The surface this binder covers is mostly helical, a stretch of a DMP19 family protein from Herbaspirillum where aromatic side chains and glycines lie among acidic and polar groups. The binder is a 65-residue minibinder with three helices.

Target sequence: MSDVERQYWAVGCLSGEVYNGGFDQYFYNSSGATYSAAVDGLKAMGATTSLLLLQQAKQMIFGFADVPEETRARRSIQMSVESDALQQRLDELDKQFWKDPDNLAMRSEKFAISHGLVRAE

Starting binder sequence: MLRGMSPEELYAYVRYVVNPPTPRSAERVDELLPPGSPEGRERQARYDAQIEALAAFLYRRRRRR

Folding the sequences together gives this model.
């Protein structure tokens, strides 16, 4: 995949995982390995609020550490930091993302069309 | 192997193999936004649309040689 293809894919995986199970599910599943590309994609799409929500969720779970590429490593950290207080904070981020503040589907589609990833029809 | 998949088969692949649902979060999400509520239905619709878009992307990429 090219860089723009990886960014499109990463943002789509992020969106699907968060709509289905929140930011906790995103990092818990294999999609969590797309974090860096998702950040880049959200920046390129101008999805500023979605980017802020993703970065806040990352900070709450992983702190200043990089998000591990290996799913086992991410799950280990998520289980070690798990608490009702953390879950409540993640719930707040999920609810904001679910409202689609950036119109992310439209931005993602325009990004894909402008880079020739999909047809405009 | 995936080259022969229909759009419907690729949708299932993305939904259940690439982004598998997990019981870890499913019950919590339904409590926060019940599926019968307007907001819950909108969330589910956006989820379905996102999976469909990813499947379409894979379908387009794979039919090119």
């Amino acid at each position: 995949m090219s860089d723009v293809e990886r960014q499109y894919w990463a943002v789509g995986c992020l969106s699907g995982e968060v709509y289905n199970g929140g930011f906790d599910q995103y990092f818990y599943n294999s999609s969590g390995a797309t974090y860096s590309a998702a950040v880049d994609g959200l920046k390129a799409m101008g999805a500023t609020t979605s980017l802020l929500l993703l970065q806040q969720a990352k900070q709450m779970i992983f702190g200043f550490a990089d998000v591990p590429e290996e799913t086992r490593a991410r799950r280990s950290i998520q289980m070690s930091v798990e608490s009702d207080a953390l879950q409540q904070r993640l719930d707040e981020l999920d609810k904001q993302f679910w409202k689609d503040p950036d119109n992310l589907a439209m931005r993602s589609e325009k990004f894909a069309i402008s880079h020739g990833l999909v047809r405009a029809e | 192997m995936l080259r022969g998949m229909s759009p419907e088969e690729l949708y299932a692949y993305v939904r259940y193999v690439v982004n598998p649902p997990t019981p870890r979060s499913a019950e919590r999400v339904d409590e926060l936004l019940p599926p019968g509520s307007p907001e819950g239905r909108e969330r589910q619709a956006r989820y379905d649309a996102q999976i469909e878009a990813l499947a379409a992307f894979l379908y387009r990429r794979r039919r090119r040689r």

All structures and outcomes here come from computational predictions of the interface, not from measurements. Every mutation is in the binder, and each mutant is compared with the parent sequence, the best design up to that point.

## Mutant 1: Arg28Asp and Arg46Trp

Arg28, in binder helix 2, forms salt bridges with target Asp91 and Asp94. Arg46, in helix 3, pairs with target Asp100 and rests against Tyr19. With Arg28Asp and Arg46Trp, the binder is predicted to bind far less avidly than the parent. No reliable bound arrangement emerges. Removing positive charges that face aspartates, and making one negative, probably costs too much, though either mutation could dominate.

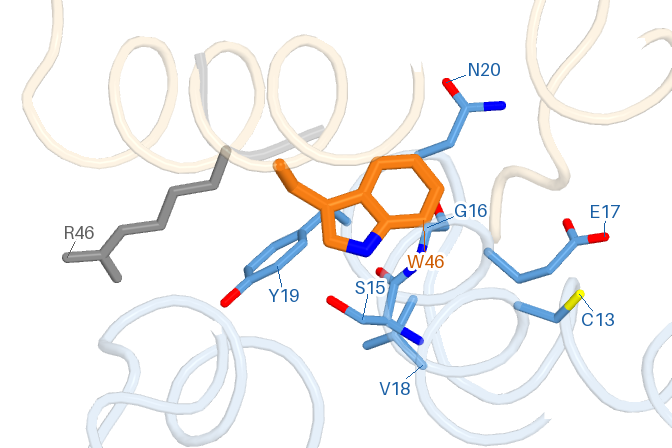
Arg46Trp near target Tyr19 and Asn20, with the mutant overlaid on the parent's pose (old side chain gray, new orange, target blue). In every panel, a dashed line is a polar contact in that particular model; some don't hold up in repeat predictions, and the text doesn't count them.

## Mutant 2: Asn19Asp and Tyr47Val

The binder's loop residue Asn19 touches target Glu17 and hydrogen-bonds to Ser31, while Tyr47 in helix 3 covers target Gly16 and Asn20. Predicted recognition of the target is about equal to the parent's. Asp19 now hydrogen-bonds to target Asn20, and Val47 meets target Tyr19 and Asn20. Nearby contacts rearrange, and gains may offset losses.

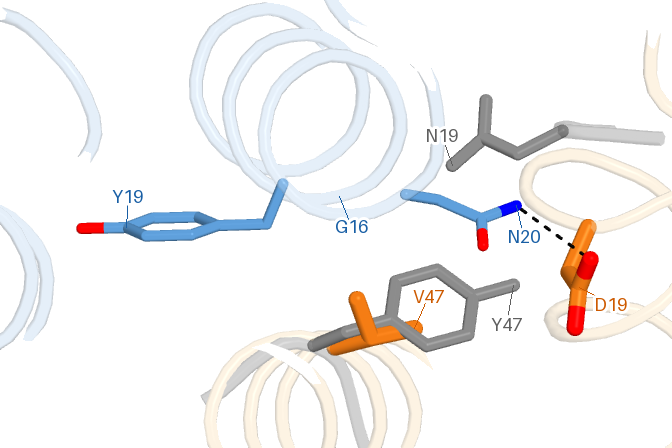
Asn19Asp and Tyr47Val beside target Gly16, Tyr19 and Asn20, with the parent overlaid on the new pose.

## Mutant 3: Leu32Arg and Phe57Met

Leu32, in binder helix 2, nestles against target Asp91, Lys95 and Trp98. Phe57, in helix 3, lies against target Glu5, Tyr8 and Trp9. The mutations render the binder less potent in the prediction. Arg32 adds salt bridges to target Asp91 and Asp94, and Met57 keeps the same neighbors. The new charge pairs may not repay the loss of a compact hydrophobic residue or an aromatic ring.

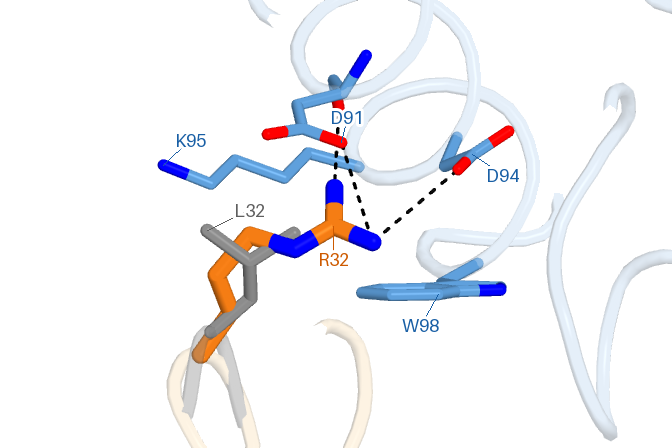
Leu32Arg among target Asp91, Asp94, Lys95 and Trp98.

## Mutant 4: Pro20Arg and Asp30Ala

The backbone of the binder's loop residue Pro20 hydrogen-bonds to target Asn29; Asp30, in helix 2, has no stable partner. The changes leave predicted affinity essentially unaltered. Arg20 keeps the bond, which needs no particular side chain, and Ala30 stays clear of the target.

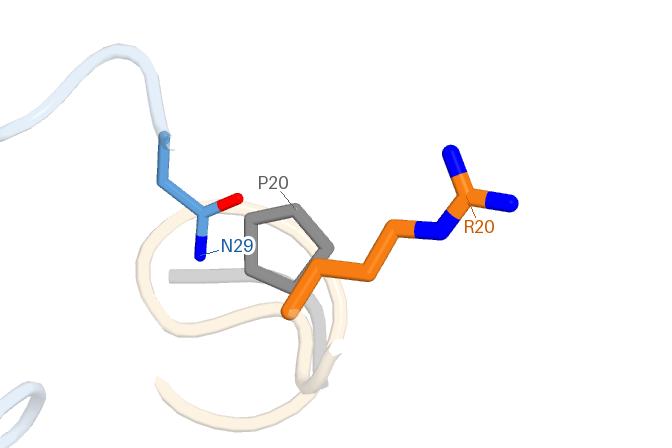
Pro20Arg next to target Asn29.

## Mutant 5: Arg24Met and Phe57Tyr

Binder Arg24 reaches from the loop to target Asp24, Glu82 and Tyr28, and Phe57 sits by target Tyr8 and Trp9. This mutant should bind about as avidly as the parent. Met24 gives up the salt bridges and the tyrosine contact, while Tyr57 retains the aromatic packing and hydrogen-bonds to target Glu5. Either the effects cancel or neither matters much.

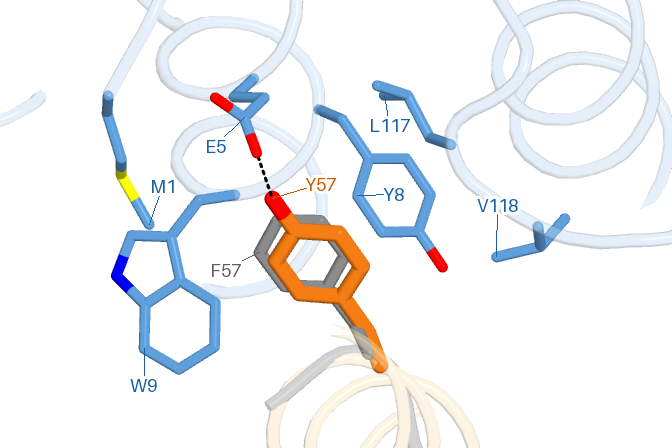
Phe57Tyr near target Glu5, Tyr8 and Trp9.

## Mutant 6: Leu32Lys and Leu54Phe

Binder Leu32 touches target Asp91, Lys95 and Trp98, and Leu54, in helix 3, fits against target Trp9, Gly12 and Cys13. Modelled recognition is far poorer than in the parent. Lys32 keeps only Asp91. Phe54 retains its neighbors but may be too bulky so close to the target helix. Both positively charged replacements at position 32 have accompanied a drop, although neither was tried alone.

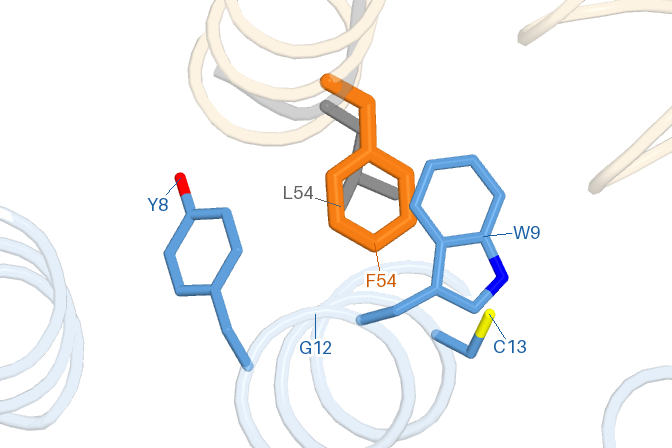
Leu54Phe against target Tyr8, Trp9, Gly12 and Cys13.

## Mutant 7: Val17Ile and Pro23Ser

Neither Val17, in binder helix 1, nor Pro23, in the following loop, holds a lasting contact with the target. The mutations are predicted to make the binder more potent. Ile17 reaches target Trp9, and Ser23 hydrogen-bonds to target Gln25 and Asn29. Binder Val18 shifts from Trp9 to target Gly16 and Glu17. The longer hydrophobic side chain and the new hydroxyl could both contribute. This mutant becomes the parent sequence.

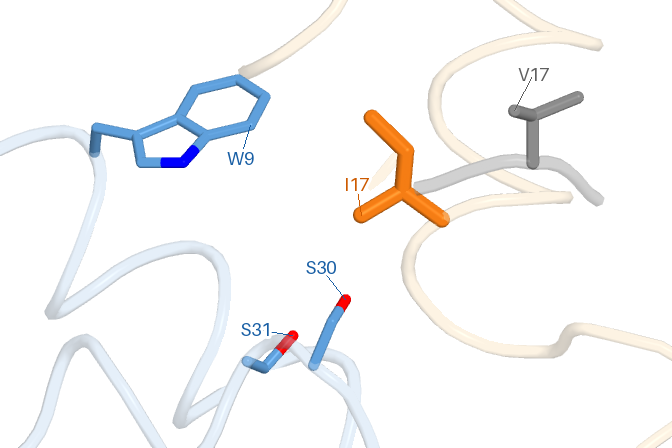
Val17Ile with target Trp9, Ser30 and Ser31.

## Mutant 8: Val14Arg and Ser23Tyr

Val14, in binder helix 1, only grazes target Trp9, while Ser23 bonds to target Gln25 and Asn29. The changes decrease computed affinity. Neither new side chain settles on the target, and binder Val18 loses its hold on target Gly16, Glu17 and Asn29. Tyrosine may be too large for the serine's place.

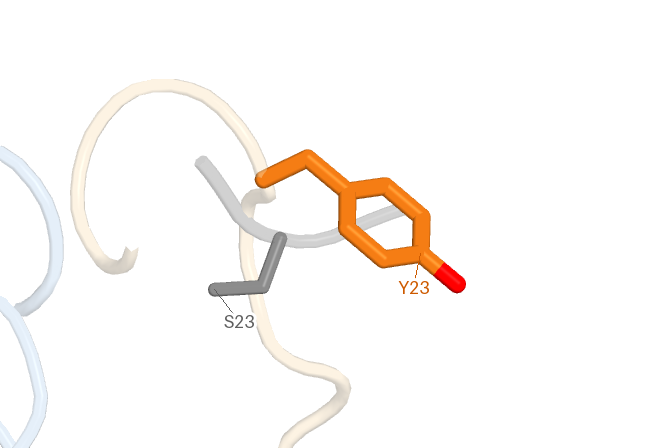
Ser23Tyr, with the parent overlaid on the new pose and no target residue close enough to draw.

## Mutant 9: Asn19Ala and Glu27Ala

In the current parent, binder Asn19 hydrogen-bonds to target Asn20, and Glu27, in helix 2, makes no persistent contact. The mutant is expected to bind roughly as avidly as the parent. Ala19 leans on target Asn20 and Ala27 remains free. Some loop hydrogen bonds disappear, but contacts gained at target Cys13 and Gly21 may compensate.

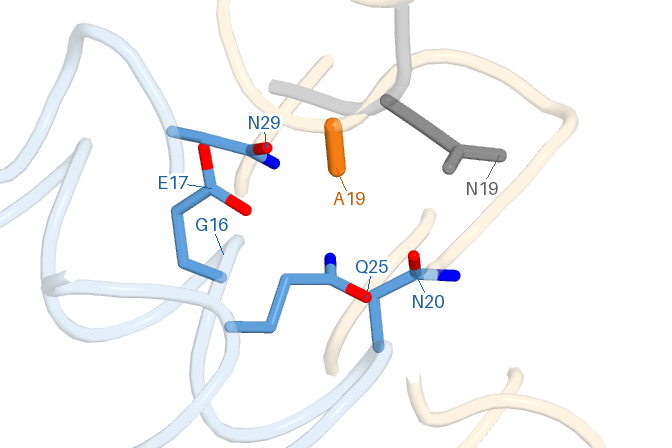
Asn19Ala near target Glu17, Asn20, Gln25 and Asn29.

## Mutant 10: Ser23Lys and Arg43Glu

Binder Ser23 engages target Gln25 and Asn29. Arg43, in helix 3, lies against target Tyr19 and Trp98 and hydrogen-bonds to that tyrosine's backbone. Predicted recognition is much poorer than the parent's. Lys23 finds no steady partner. Glu43 still touches the rings but bonds to the backbone of target Asn20 instead. Losing the serine may hurt, as may placing an acid beside aromatic rings, which generally prefer cations.

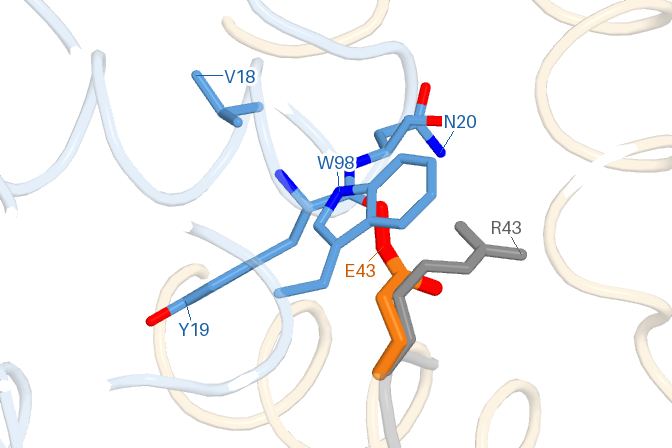
Arg43Glu beside target Tyr19, Asn20 and Trp98.

## Mutant 11: Ser25Gly and Arg60His

The binder's loop residue Ser25 touches target Gly21 and hydrogen-bonds to Asp24. Arg60, in helix 3, contacts target Leu117 and Val118, close to the positive charge of Arg119. The mutations render the binder far more potent in the model. His60 packs against target Arg119, while Gly25 just brushes target Gly21 and Gln25. A mostly neutral histidine plausibly relieves repulsion, and glycine may let the loop settle, but their shares cannot be separated. Both are carried into the new parent sequence.

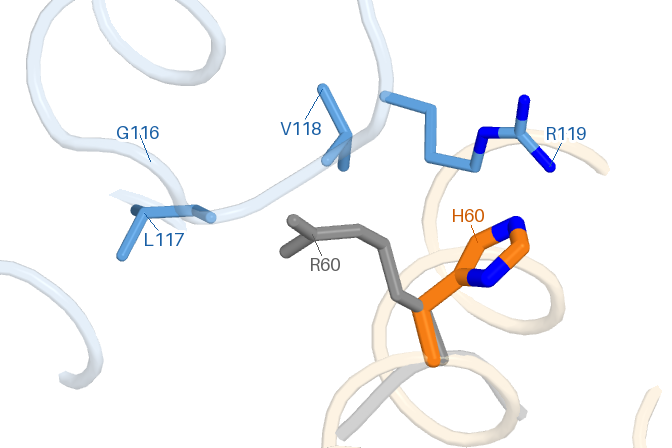
Arg60His by target Gly116, Leu117, Val118 and Arg119.

## Mutant 12: Leu33Glu and Ala56Arg

Leu33, just after binder helix 2, rests on target Trp98; Ala56, in helix 3, has no regular partner. The changes do not appreciably alter predicted affinity. Glu33 still meets the tryptophan, perhaps through its methylene groups, and Arg56 only skims target Glu121.

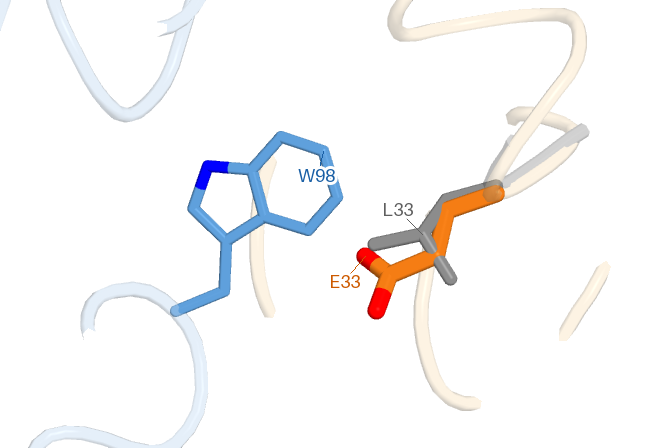
Leu33Glu against target Trp98.

## Mutant 13: Ser6Thr and Leu33Glu

Ser6, in a loop near the binder's N-terminus, is not engaged with the target, whereas Leu33 touches target Trp98. This mutant should bind about as avidly as the parent. Thr6 stays uninvolved and Glu33 again keeps the ring contact, suggesting that leucine is not essential here.

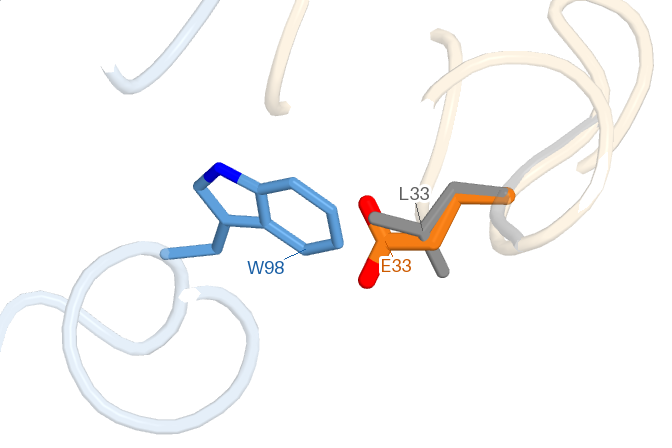
Leu33Glu alongside target Trp98.

## Mutant 14: Ala56Arg and Tyr59Leu

Ala56 and Tyr59 both sit in binder helix 3 without a firm target contact. Computed recognition about matches the parent's. Leu59 stays unengaged, and Arg56 forms a salt bridge with target Glu121. That glutamate is the target's last residue, and an exposed charge pair at a chain end probably adds little.

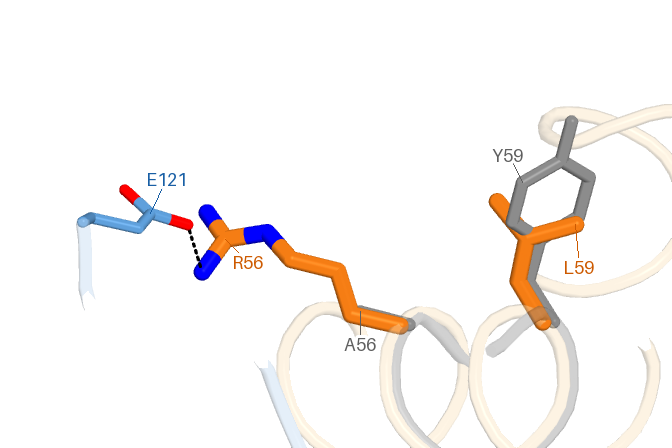
Ala56Arg and Tyr59Leu, with target Glu121.

## Mutant 15: Asn19Ala and Leu33Glu

Binder Asn19 now sits lightly against target Asn20 and Gln25, and Leu33 rests on target Trp98. Together the mutations are predicted to make the binder less potent. Ala19 packs against target Asn20 and Glu33 keeps Trp98, but binder Val18 and Thr22 lose hydrogen bonds to target Gln25, Asn29 and Arg75. Each mutation was tolerated in other company, so small costs may be adding up, or this parent may depend more on Asn19.

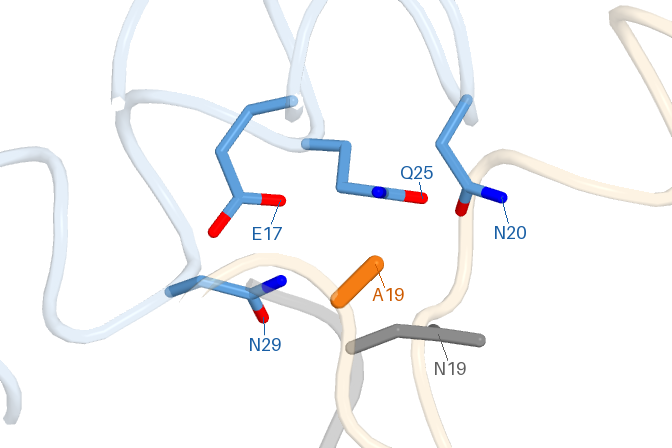
Asn19Ala among target Glu17, Asn20, Gln25 and Asn29.

## Mutant 16: Pro21Glu and Leu33Glu

The binder's loop residue Pro21 has no consistent target contact, while Leu33 lies on target Trp98. The changes lower predicted affinity. Glu33 holds its contact, and Glu21 gains hydrogen bonds to target Ser30 and a salt bridge with Arg75. However, binder Ile17 leaves target Trp9, and Val18 leaves target Gly16 and Glu17. The proline may have been shaping the loop to support that packing.

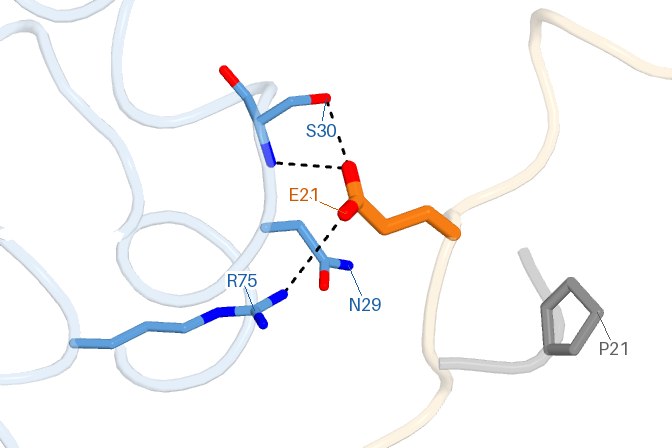
Pro21Glu near target Asn29, Ser30 and Arg75, with the parent overlaid on the new pose.

## Mutant 17: Ser23Asn and Leu58Ile

Binder Ser23 hydrogen-bonds to target Gln25 and Asn29, and Leu58, in helix 3, touches target Trp9. The mutant is expected to bind far less avidly than the parent. Asn23 and Ile58 both preserve those contacts, though binder Ile17 loses target Trp9 and Thr22 loses its hydrogen bond to target Arg75. A larger residue at 23 or a differently branched one at 58 may disturb the fit, but the contacts do not fully explain so large a drop.

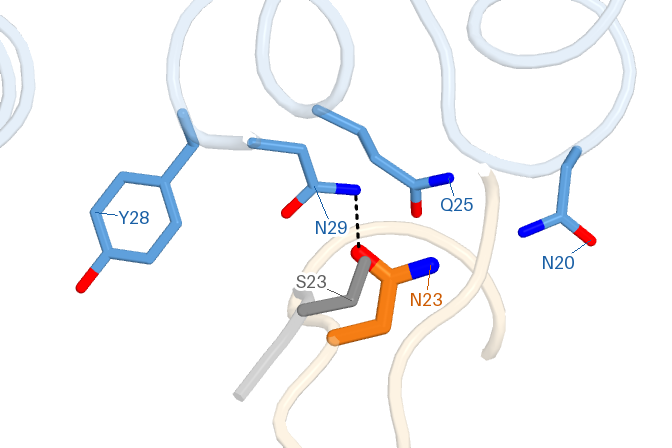
Ser23Asn with target Asn20, Gln25, Tyr28 and Asn29.

## What this target wants

The best design is mutant 11, which carries Val17Ile, Pro23Ser, Ser25Gly and Arg60His and is predicted to bind far better than the starting binder.

Final binder sequence: MLRGMSPEELYAYVRYIVNPPTSRGAERVDELLPPGSPEGRERQARYDAQIEALAAFLYHRRRRR

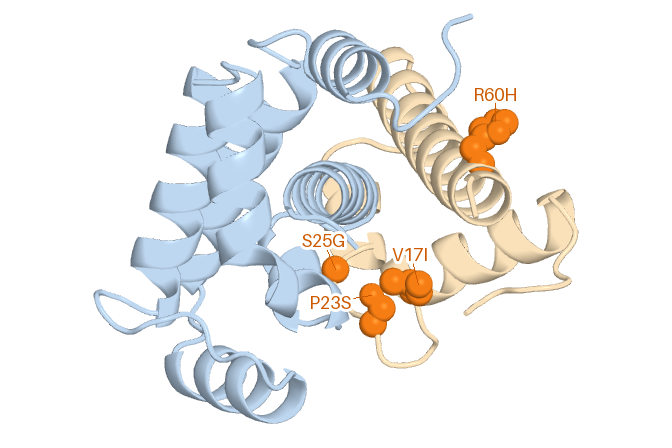
The final complex, with the target pale blue, the binder pale orange and the side chains changed from the start as orange spheres.

The predictions favor hydrophobic cover around target Trp9 from binder Ile17, Leu54 and Leu58, with an aromatic ring at 57. Around target Trp98 they favor Leu32 and Arg43, while position 33 is more forgiving. Binder Arg28 and Arg46 supply positive charge to target Asp91, Asp94 and Asp100, whereas beside target Arg119 a histidine at 60 appears preferable to arginine.

In the binder's loop, the models favor Pro21, a small polar serine at 23 facing target Gln25 and Asn29, and glycine at 25. Since mutations came in pairs, these individual preferences remain inferences.

The predictions argue against acids at binder positions 28 and 43, positive charge at 32, extra bulk at 23 or 54, and new salt bridges that come at the expense of existing packing.